Shaping a helical minibinder against a cupredoxin domain

A tryptophan in a surface loop is the landmark of the site we are looking at. It belongs to our target, a cupredoxin domain-containing protein from Salsipaludibacter albus, and facing it is a helical minibinder of 84 residues. Every structure and effect here is a model's prediction, and none has been tested by experiment.

Here is the target: MRSSTVQLITLATVVALVACGDASPGAASTPDATSATPVATADSPTSEAAAVAIEAKALEWHYTPDAWTVAAGEAFTLEFNNAGGVEHDWTALKLEEDIEKLAEFEESKVLLEVAEVPSHESRTETFTIEEPGTYQVICTVSGHFNTGMAGTLTVE

And here is the starting binder: NPEEEIERLEREGDRIFAKLEKELDNAEGKSREEKRKIIEKKLKEFQKVIDKVDENDEELREIKKELKGAKKRMKKYFKKQGLL

This is the structural model for those sequences.
Amino acid sequence: MRSSTVQLITLATVVALVACGDASPGAASTPDATSATPVATADSPTSEAAAVAIEAKALEWHYTPDAWTVAAGEAFTLEFNNAGGVEHDWTALKLEEDIEKLAEFEESKVLLEVAEVPSHESRTETFTIEEPGTYQVICTVSGHFNTGMAGTLTVE
Amino acid sequence: NPEEEIERLEREGDRIFAKLEKELDNAEGKSREEKRKIIEKKLKEFQKVIDKVDENDEELREIKKELKGAKKRMKKYFKKQGLL
Repeated sequence: MRSSTVQLITLATVVALVACGDASPGAASTPDATSATPVATADSPTSEAAAVAIEAKALEWHYTPDAWTVAAGEAFTLEFNNAGGVEHDWTALKLEEDIEKLAEFEESKVLLEVAEVPSHESRTETFTIEEPGTYQVICTVSGHFNTGMAGTLTVE
Repeated sequence: NPEEEIERLEREGDRIFAKLEKELDNAEGKSREEKRKIIEKKLKEFQKVIDKVDENDEELREIKKELKGAKKRMKKYFKKQGLL
């Protein structure tokens, strides 16, 4: 039975309300008086608690940067860009499950991942990690870890 | 064209690394010497990929640098493991 020690699901909602006048004209004709009168008060950037963004660029056969830092318990967004000509991934392992050779890798060691990303594609994923620590990140595509394709995610 | 050649070189390197991984998996439990021979053989094969790139070809100069960098990172990784 899965205990709830699995990470908490944290919803990060980013709402950027930039209305050019035609954001989405469902109503054709009748004028809709504005109902988006922003209250004259603070547009509170209070509702713009955006997740911190980190980036990882994959090329053959490494990440740039290869070290990242995020805050425990706060959502972060990973922008993963495979700028290379082969597939790559970004797979963070659970604490105390670091590997030194790929034979030690098992799916049960995965904390979170950006799935295999084809050549020249990008992915954006949002995660939250509650437990502080230093997490190993690896590429699990066959042969890539043996070229040193790894990095470090520090949660503090 | 150079973009197709670059991608072909990348895939050739990728194939070598995937095969190295499989051979090392099959060699689990073998001596360090046996594993070193596997690694050295694959490094030689990868060097041949590097050597295919004409260093005077300006359009391929960057991929040659990347391939050389990959070889250096791979050697560093295996030296840290005590296998080179």

The tryptophan is the target's Trp61, and the binder's Phe17, Phe46, Leu67 and Ala70 gather around it. The binder's first helix also runs past the target's Val86 and the loop from Ser142 to Thr147, while its third helix reaches His62, Glu100 and that same loop. At each step, a script makes one or more replacements in the best binder so far, which we call the incumbent, and we compare the variant with it.

We begin with Phe17→Tyr, which gives a large loss in predicted affinity. Both rings lie against the target's Trp61, Gly143 and Thr147, so the contacts explain little, although the binder's Met74 does lose touch with Thr147. The chemical difference is a hydroxyl group, for which this enclosed spot may offer neither room nor a partner. The starting design remains the incumbent.

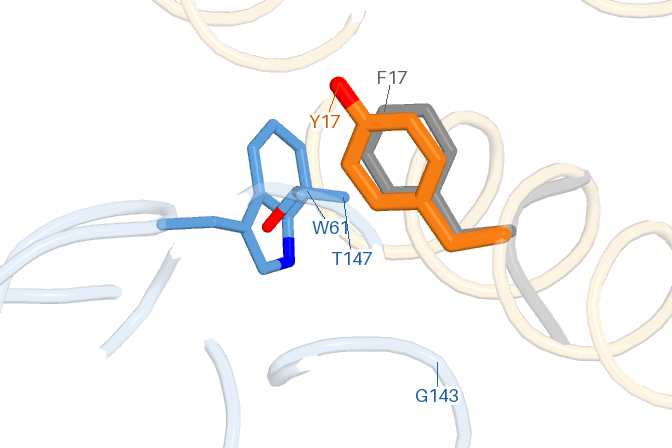
Phe17→Tyr beside Trp61, Gly143 and Thr147, with the old binder laid onto the new pose, the old side chain gray, the new one orange and target residues blue. These views use one predicted model apiece and draw its polar contacts as dashes; the discussion ignores those that don't recur across predictions.

With Arg11→Glu + Gly13→Tyr + Gln81→Lys, binding is expected to fall sharply. The variant cannot be placed reliably on the target, so we have only the old contacts to go on. Arg11 grazes the target's Val86, Gly13 grazes Trp61, and Gln81 hydrogen-bonds to the backbone of Glu100. A tyrosine at 13 could crowd the tryptophan, but we cannot separate the three replacements, and none is kept.

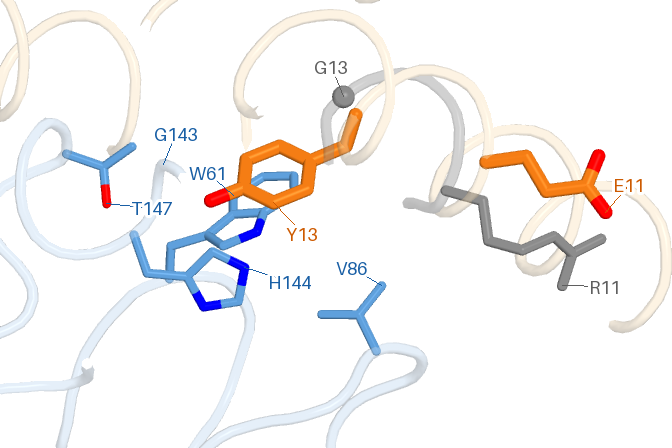
Gly13→Tyr and Arg11→Glu overlaid on the earlier pose, near the target's Trp61, Val86 and His144.

For Asp14→Pro + Asp25→Glu + Gln81→Ser, the predicted effect on binding is strongly unfavorable. Again the model finds no convincing arrangement. In the incumbent, Asp14 hydrogen-bonds to the target's Trp61 and His144, Asp25 just brushes Ala103, and Gln81 reaches Glu100. Proline cannot make the aspartate's bonds and tends to disrupt a helix, so it is a natural suspect, though it does not come alone. We drop all three.

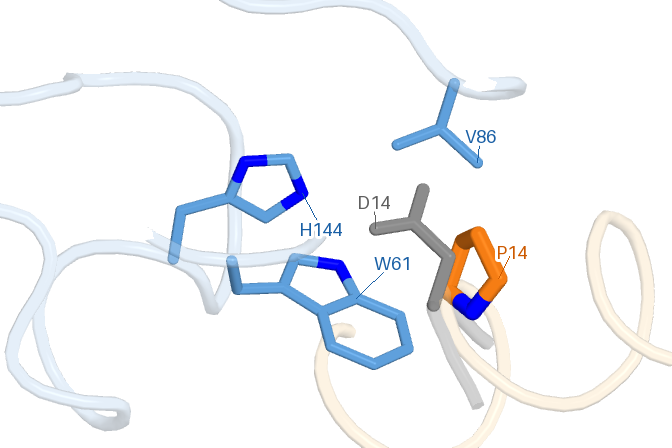
Asp14→Pro overlaid on the earlier pose, with the target's Trp61, Val86 and His144.

In modelled binding, the Glu21→Met variant is impaired. The glutamate lies along the target's Leu102, Ser142 and Gly143 and hydrogen-bonds to the backbone of Gly143. Methionine still touches Gly143 and picks up Asn146, but gives up the rest, and other contacts shift around it. A side chain of similar length seems not to be enough without the polar tip, so Glu21 stays.

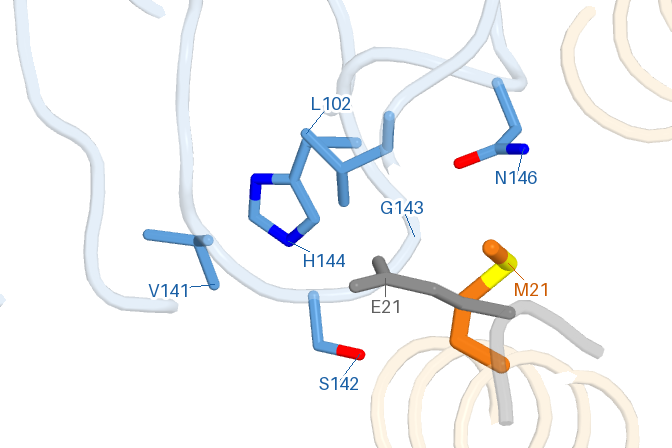
Glu21→Met among the target's Leu102, Ser142, Gly143 and Asn146.

Next comes Asp14→Lys + Phe17→Tyr, with a large drop in predicted affinity. No dependable complex emerges. Lysine puts a long, positive side chain where a short acid bonds to the target's Trp61 and His144. But the tyrosine is very costly even alone, so this step says little about the lysine. The incumbent stands.

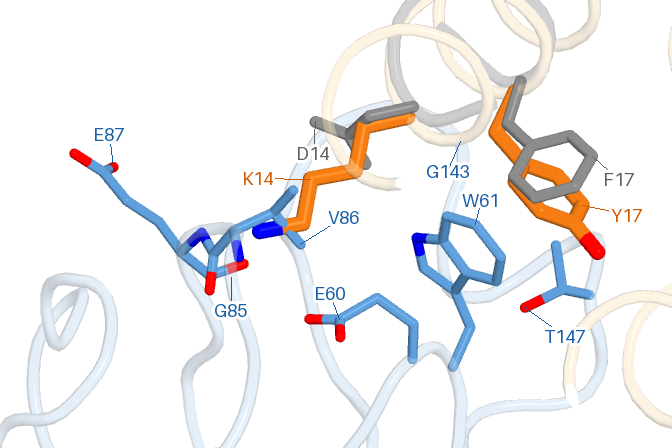
Phe17→Tyr and Asp14→Lys overlaid on the earlier pose, near the target's Glu60, Trp61, Val86 and Gly143.

Once we make Met74→Ser, binding is expected to increase. Methionine simply rests against the target's Thr147. Serine keeps that contact and adds a hydrogen bond to the backbone of Asn146, while the binder's Tyr77 loses its own bond to that residue. A small polar side chain may fit this loop more comfortably than a long, greasy one. This variant becomes the incumbent.

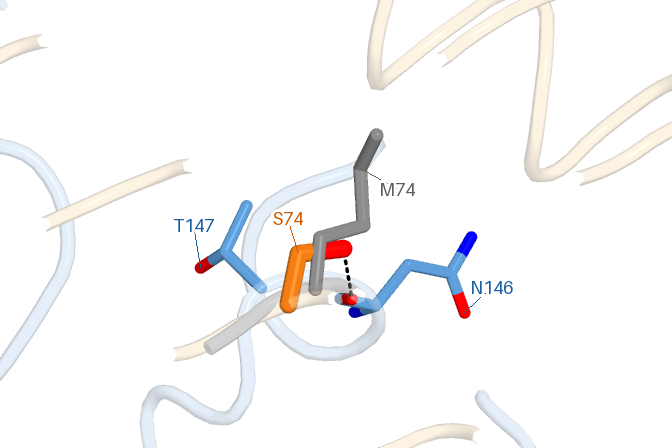
Met74→Ser next to the target's Asn146 and Thr147.

The computed verdict on Phe17→Ser + Arg73→Lys is heavily unfavorable. The variant has no well-defined position on the target. Serine removes the ring that lies against the target's Trp61, Gly143 and Thr147, and lysine replaces an arginine that touches His62 and bonds to the backbone of Glu60. Losing the ring probably leaves a hollow, but the lysine may contribute too, and we keep neither.

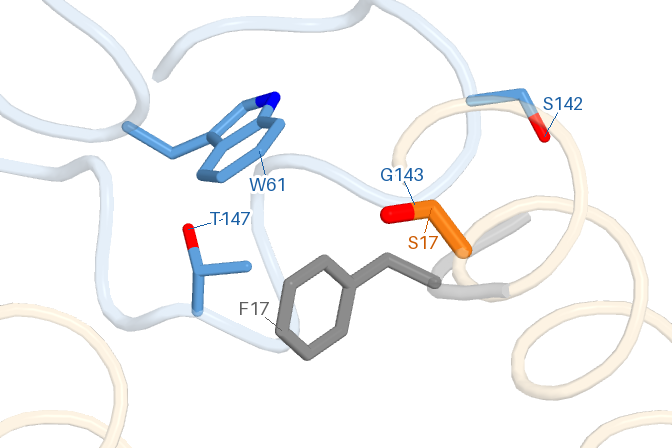
Phe17→Ser overlaid on the earlier pose, with the target's Trp61, Gly143 and Thr147.

The Asp14→Leu variant is badly impaired in predicted binding. Leucine is close to aspartate in shape, and it sits against the target's Val86 and His144, but the hydrogen bonds to Trp61 and His144 are gone. New bonds from the binder's Phe17 backbone and Glu21 do not make up for it. The likely lesson is that those ring nitrogens need a polar partner. Asp14 stays for this round.

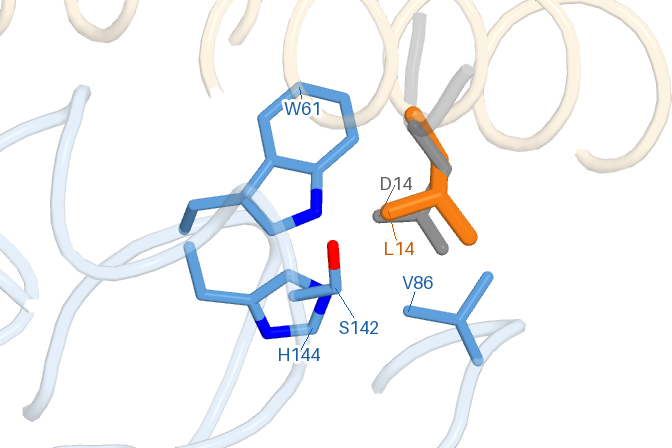
Asp14→Leu facing the target's Trp61, Val86 and His144.

Asp25→Glu leaves predicted affinity about where it is. Either acid only skims the target's Ala103, so the extra methylene keeps the charge and finds nothing new. This also suggests that the replacement is not the culprit in the earlier trio with proline. With no clear gain, we hold on to the incumbent.

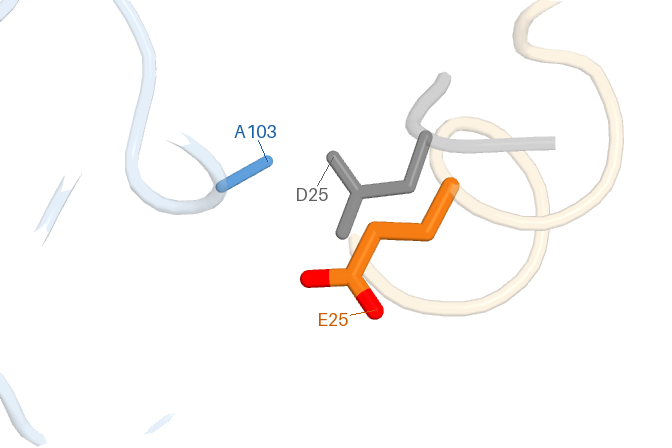
Asp25→Glu near the target's Ala103.

With Phe78→Gln, binding is expected to stay roughly level. The phenylalanine leans on the target's Asn146, whereas glutamine hardly reaches it. The binder's Glu21 moves against Asn146, and Ser74 loses its backbone bond there. So the ring appears dispensable, and that bond may not be the whole reason serine helps at 74. The glutamine is not carried forward.

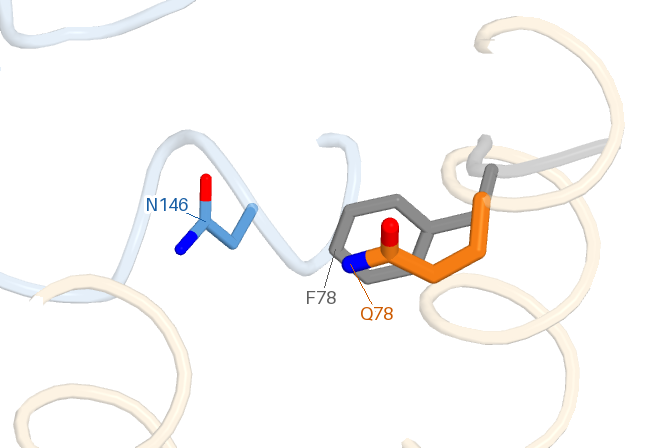
Phe78→Gln beside the target's Asn146.

For Glu10→Trp + Arg73→Gln + Tyr77→Phe, the prediction is unfavorable. Tryptophan removes a negative charge close to the target's Glu60 and lies against Glu60 and Gly85. Glutamine trades the arginine's contacts with Glu60 and His62 for bonds to the backbones of Trp61 and Thr147. Phenylalanine stays against Phe145, Asn146 and Gly148 but lacks the hydroxyl that bonds to the backbone of Glu100. We cannot tell which trade costs most, and the incumbent remains.

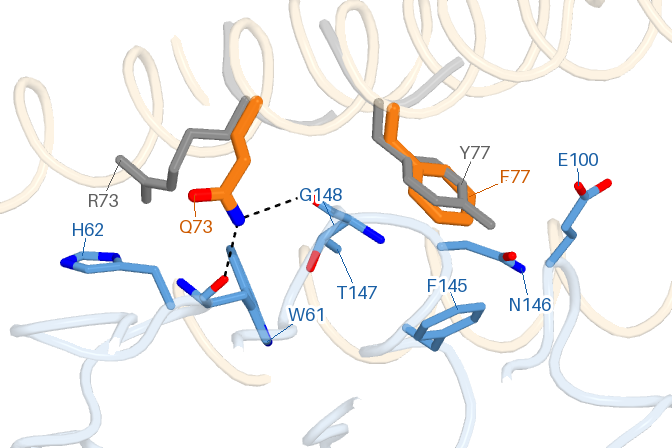
Tyr77→Phe and Arg73→Gln with the target's Trp61, His62, Glu100 and the stretch from Phe145 to Gly148.

Modelled binding for Gly13→Arg + Glu28→Ile + Glu66→Asp is severely impaired. There is no trustworthy complex to inspect. Arginine brings bulk next to the target's Trp61, isoleucine cannot keep the salt bridge from Glu28 to the target's Lys101, and aspartate retains the negative charge near Glu60. Crowding and the lost salt bridge are both plausible causes. All three are set aside.

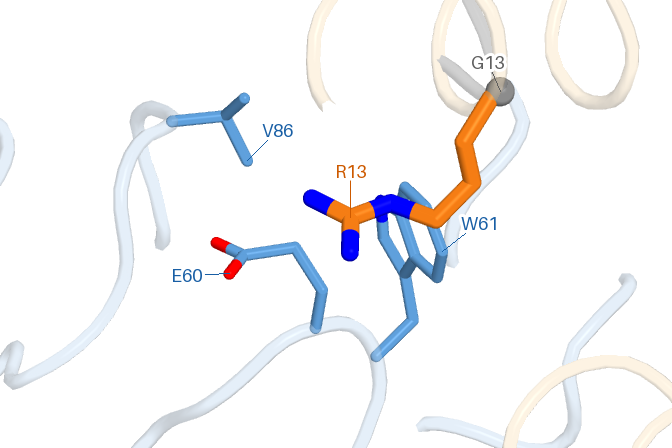
Gly13→Arg overlaid on the earlier pose, near the target's Glu60, Trp61 and Val86.

Asp14→Thr comes out about even in predicted affinity. Threonine preserves the hydrogen bonds to the target's Trp61 and His144, although it lets go of Val86 and the binder's Glu21 rearranges. Compare that with leucine: both are uncharged, but only threonine keeps the bonds. Hydrogen bonding, more than charge, seems to be what matters here. The incumbent is unchanged.

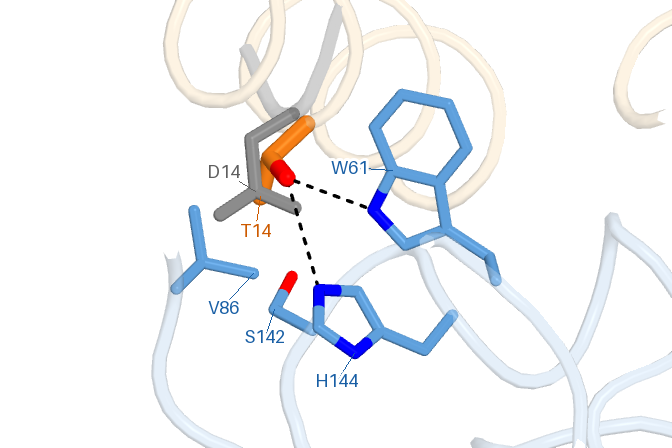
Asp14→Thr facing the target's Trp61, Val86 and His144.

Once Gly13→Ala is made, binding is expected to decrease. Glycine makes only glancing contact with the target's Trp61, and alanine presses a methyl group against it. More contact and a better helix former would ordinarily help, so the contacts alone do not explain this. Perhaps the tryptophan needs the room, which would also fit the variants carrying tyrosine or arginine here. We keep the glycine.

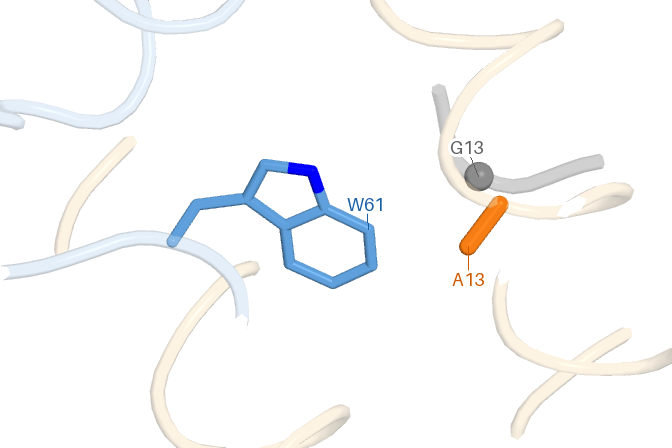
Gly13→Ala next to the target's Trp61.

The predicted effect of Glu3→Gln + Ala18→Ser on binding is favorable. Alanine already touches the target's Ser142, and serine keeps that fit while adding a hydrogen bond to it. Glu3 has no stable contact, and glutamine there only brushes the target's His120. The new bond is an appealing explanation, but removing a negative charge could also matter. Both replacements enter the new incumbent.

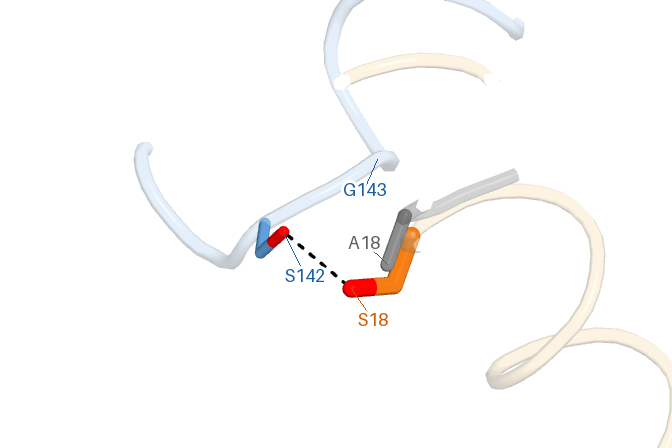
Ala18→Ser beside the target's Ser142 and Gly143.

The Ala70→Gln variant is greatly impaired in computed binding. Like alanine, glutamine touches the target's Trp61, and it adds bonds to the backbones of Trp61 and Thr147. But the binder's Ser74 loses its hold on Asn146 and Thr147, and Tyr77 comes off Phe145. The larger side chain probably pushes the third helix out of its seat, at a cost the new bonds cannot repay. Ala70 stays.

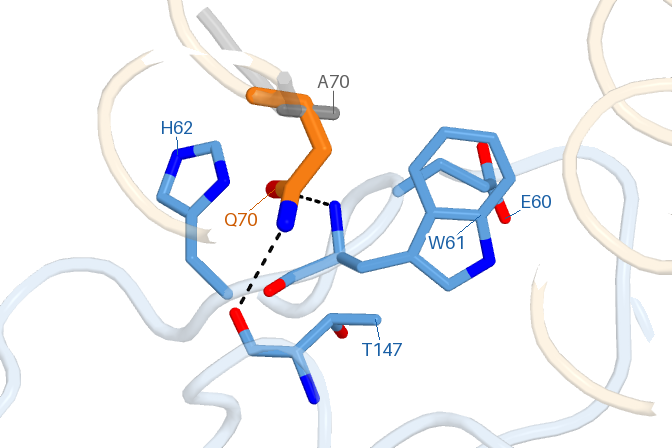
Ala70→Gln among the target's Glu60, Trp61, His62 and Thr147.

Glu7→Asp + Asp14→Asn + Phe78→Tyr gives a gain in predicted affinity. Where Glu7 only grazes the target's His120, the shorter aspartate hydrogen-bonds to it and settles against Gly85. Asn14 preserves the bonds to Trp61 and His144 and the contact with Val86. Tyr78 still leans on Asn146 and now bonds to it as well. Any of these could contribute, and all three are carried forward together.

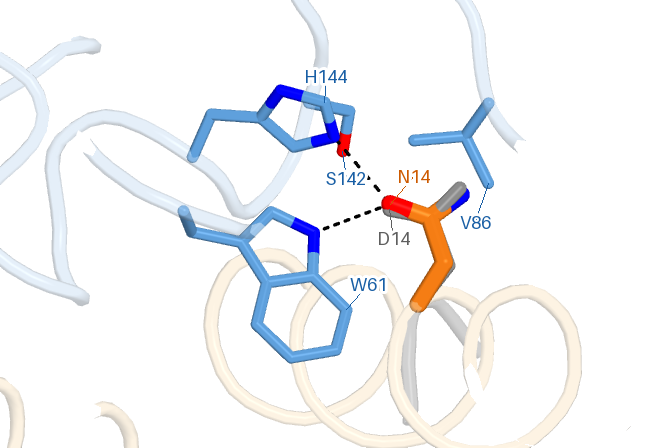
Asp14→Asn with the target's Trp61, Val86, Ser142 and His144.

That incumbent is our best design overall. It carries Glu3→Gln + Glu7→Asp + Asp14→Asn + Ala18→Ser + Met74→Ser + Phe78→Tyr, its interface is modelled with confidence, and it is predicted to bind far better than the starting design.

Here is its sequence: NPQEEIDRLEREGNRIFSKLEKELDNAEGKSREEKRKIIEKKLKEFQKVIDKVDENDEELREIKKELKGAKKRSKKYYKKQGLL

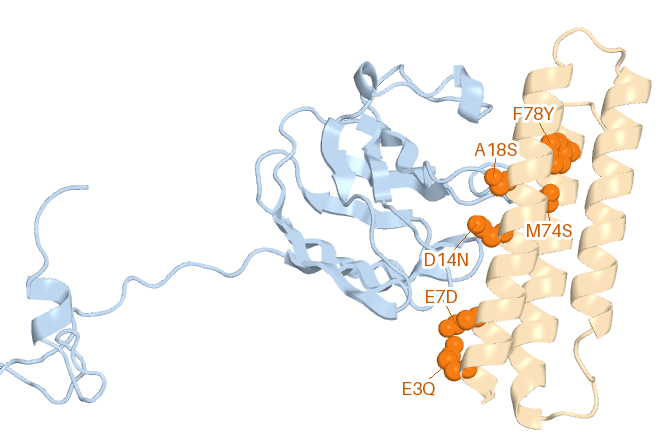
The whole final complex, with the target pale blue, the binder pale orange and the side chains that differ from the start as orange spheres.

So what does this target want from a binder? The predictions favor a close, nonpolar enclosure for its Trp61, with phenylalanine at binder position 17, support from Phe46 and Leu67, and very small neighbors, glycine at 13 and alanine at 70. At 14 they favor a short side chain that can hydrogen-bond to the target's Trp61 and His144, whether aspartate, threonine or asparagine.

Along the target's loop from Ser142 to Thr147, they favor polar partners: glutamate at binder position 21 and serine at 74. Ser18, Tyr78 and, over by the target's His120, Asp7 fit the same pattern, though each arrives in company and has no credit of its own. Tyr77 and Gln81 bond to the backbone of the target's Glu100 and are sensible to retain, but neither is tested alone.

The predictions argue against extra bulk at 13 and 70, a hydroxyl on the ring at 17, and purely hydrophobic side chains at 14 and 21. They favor new hydrogen bonds only where the fit around the tryptophan and the neighboring loop is left intact.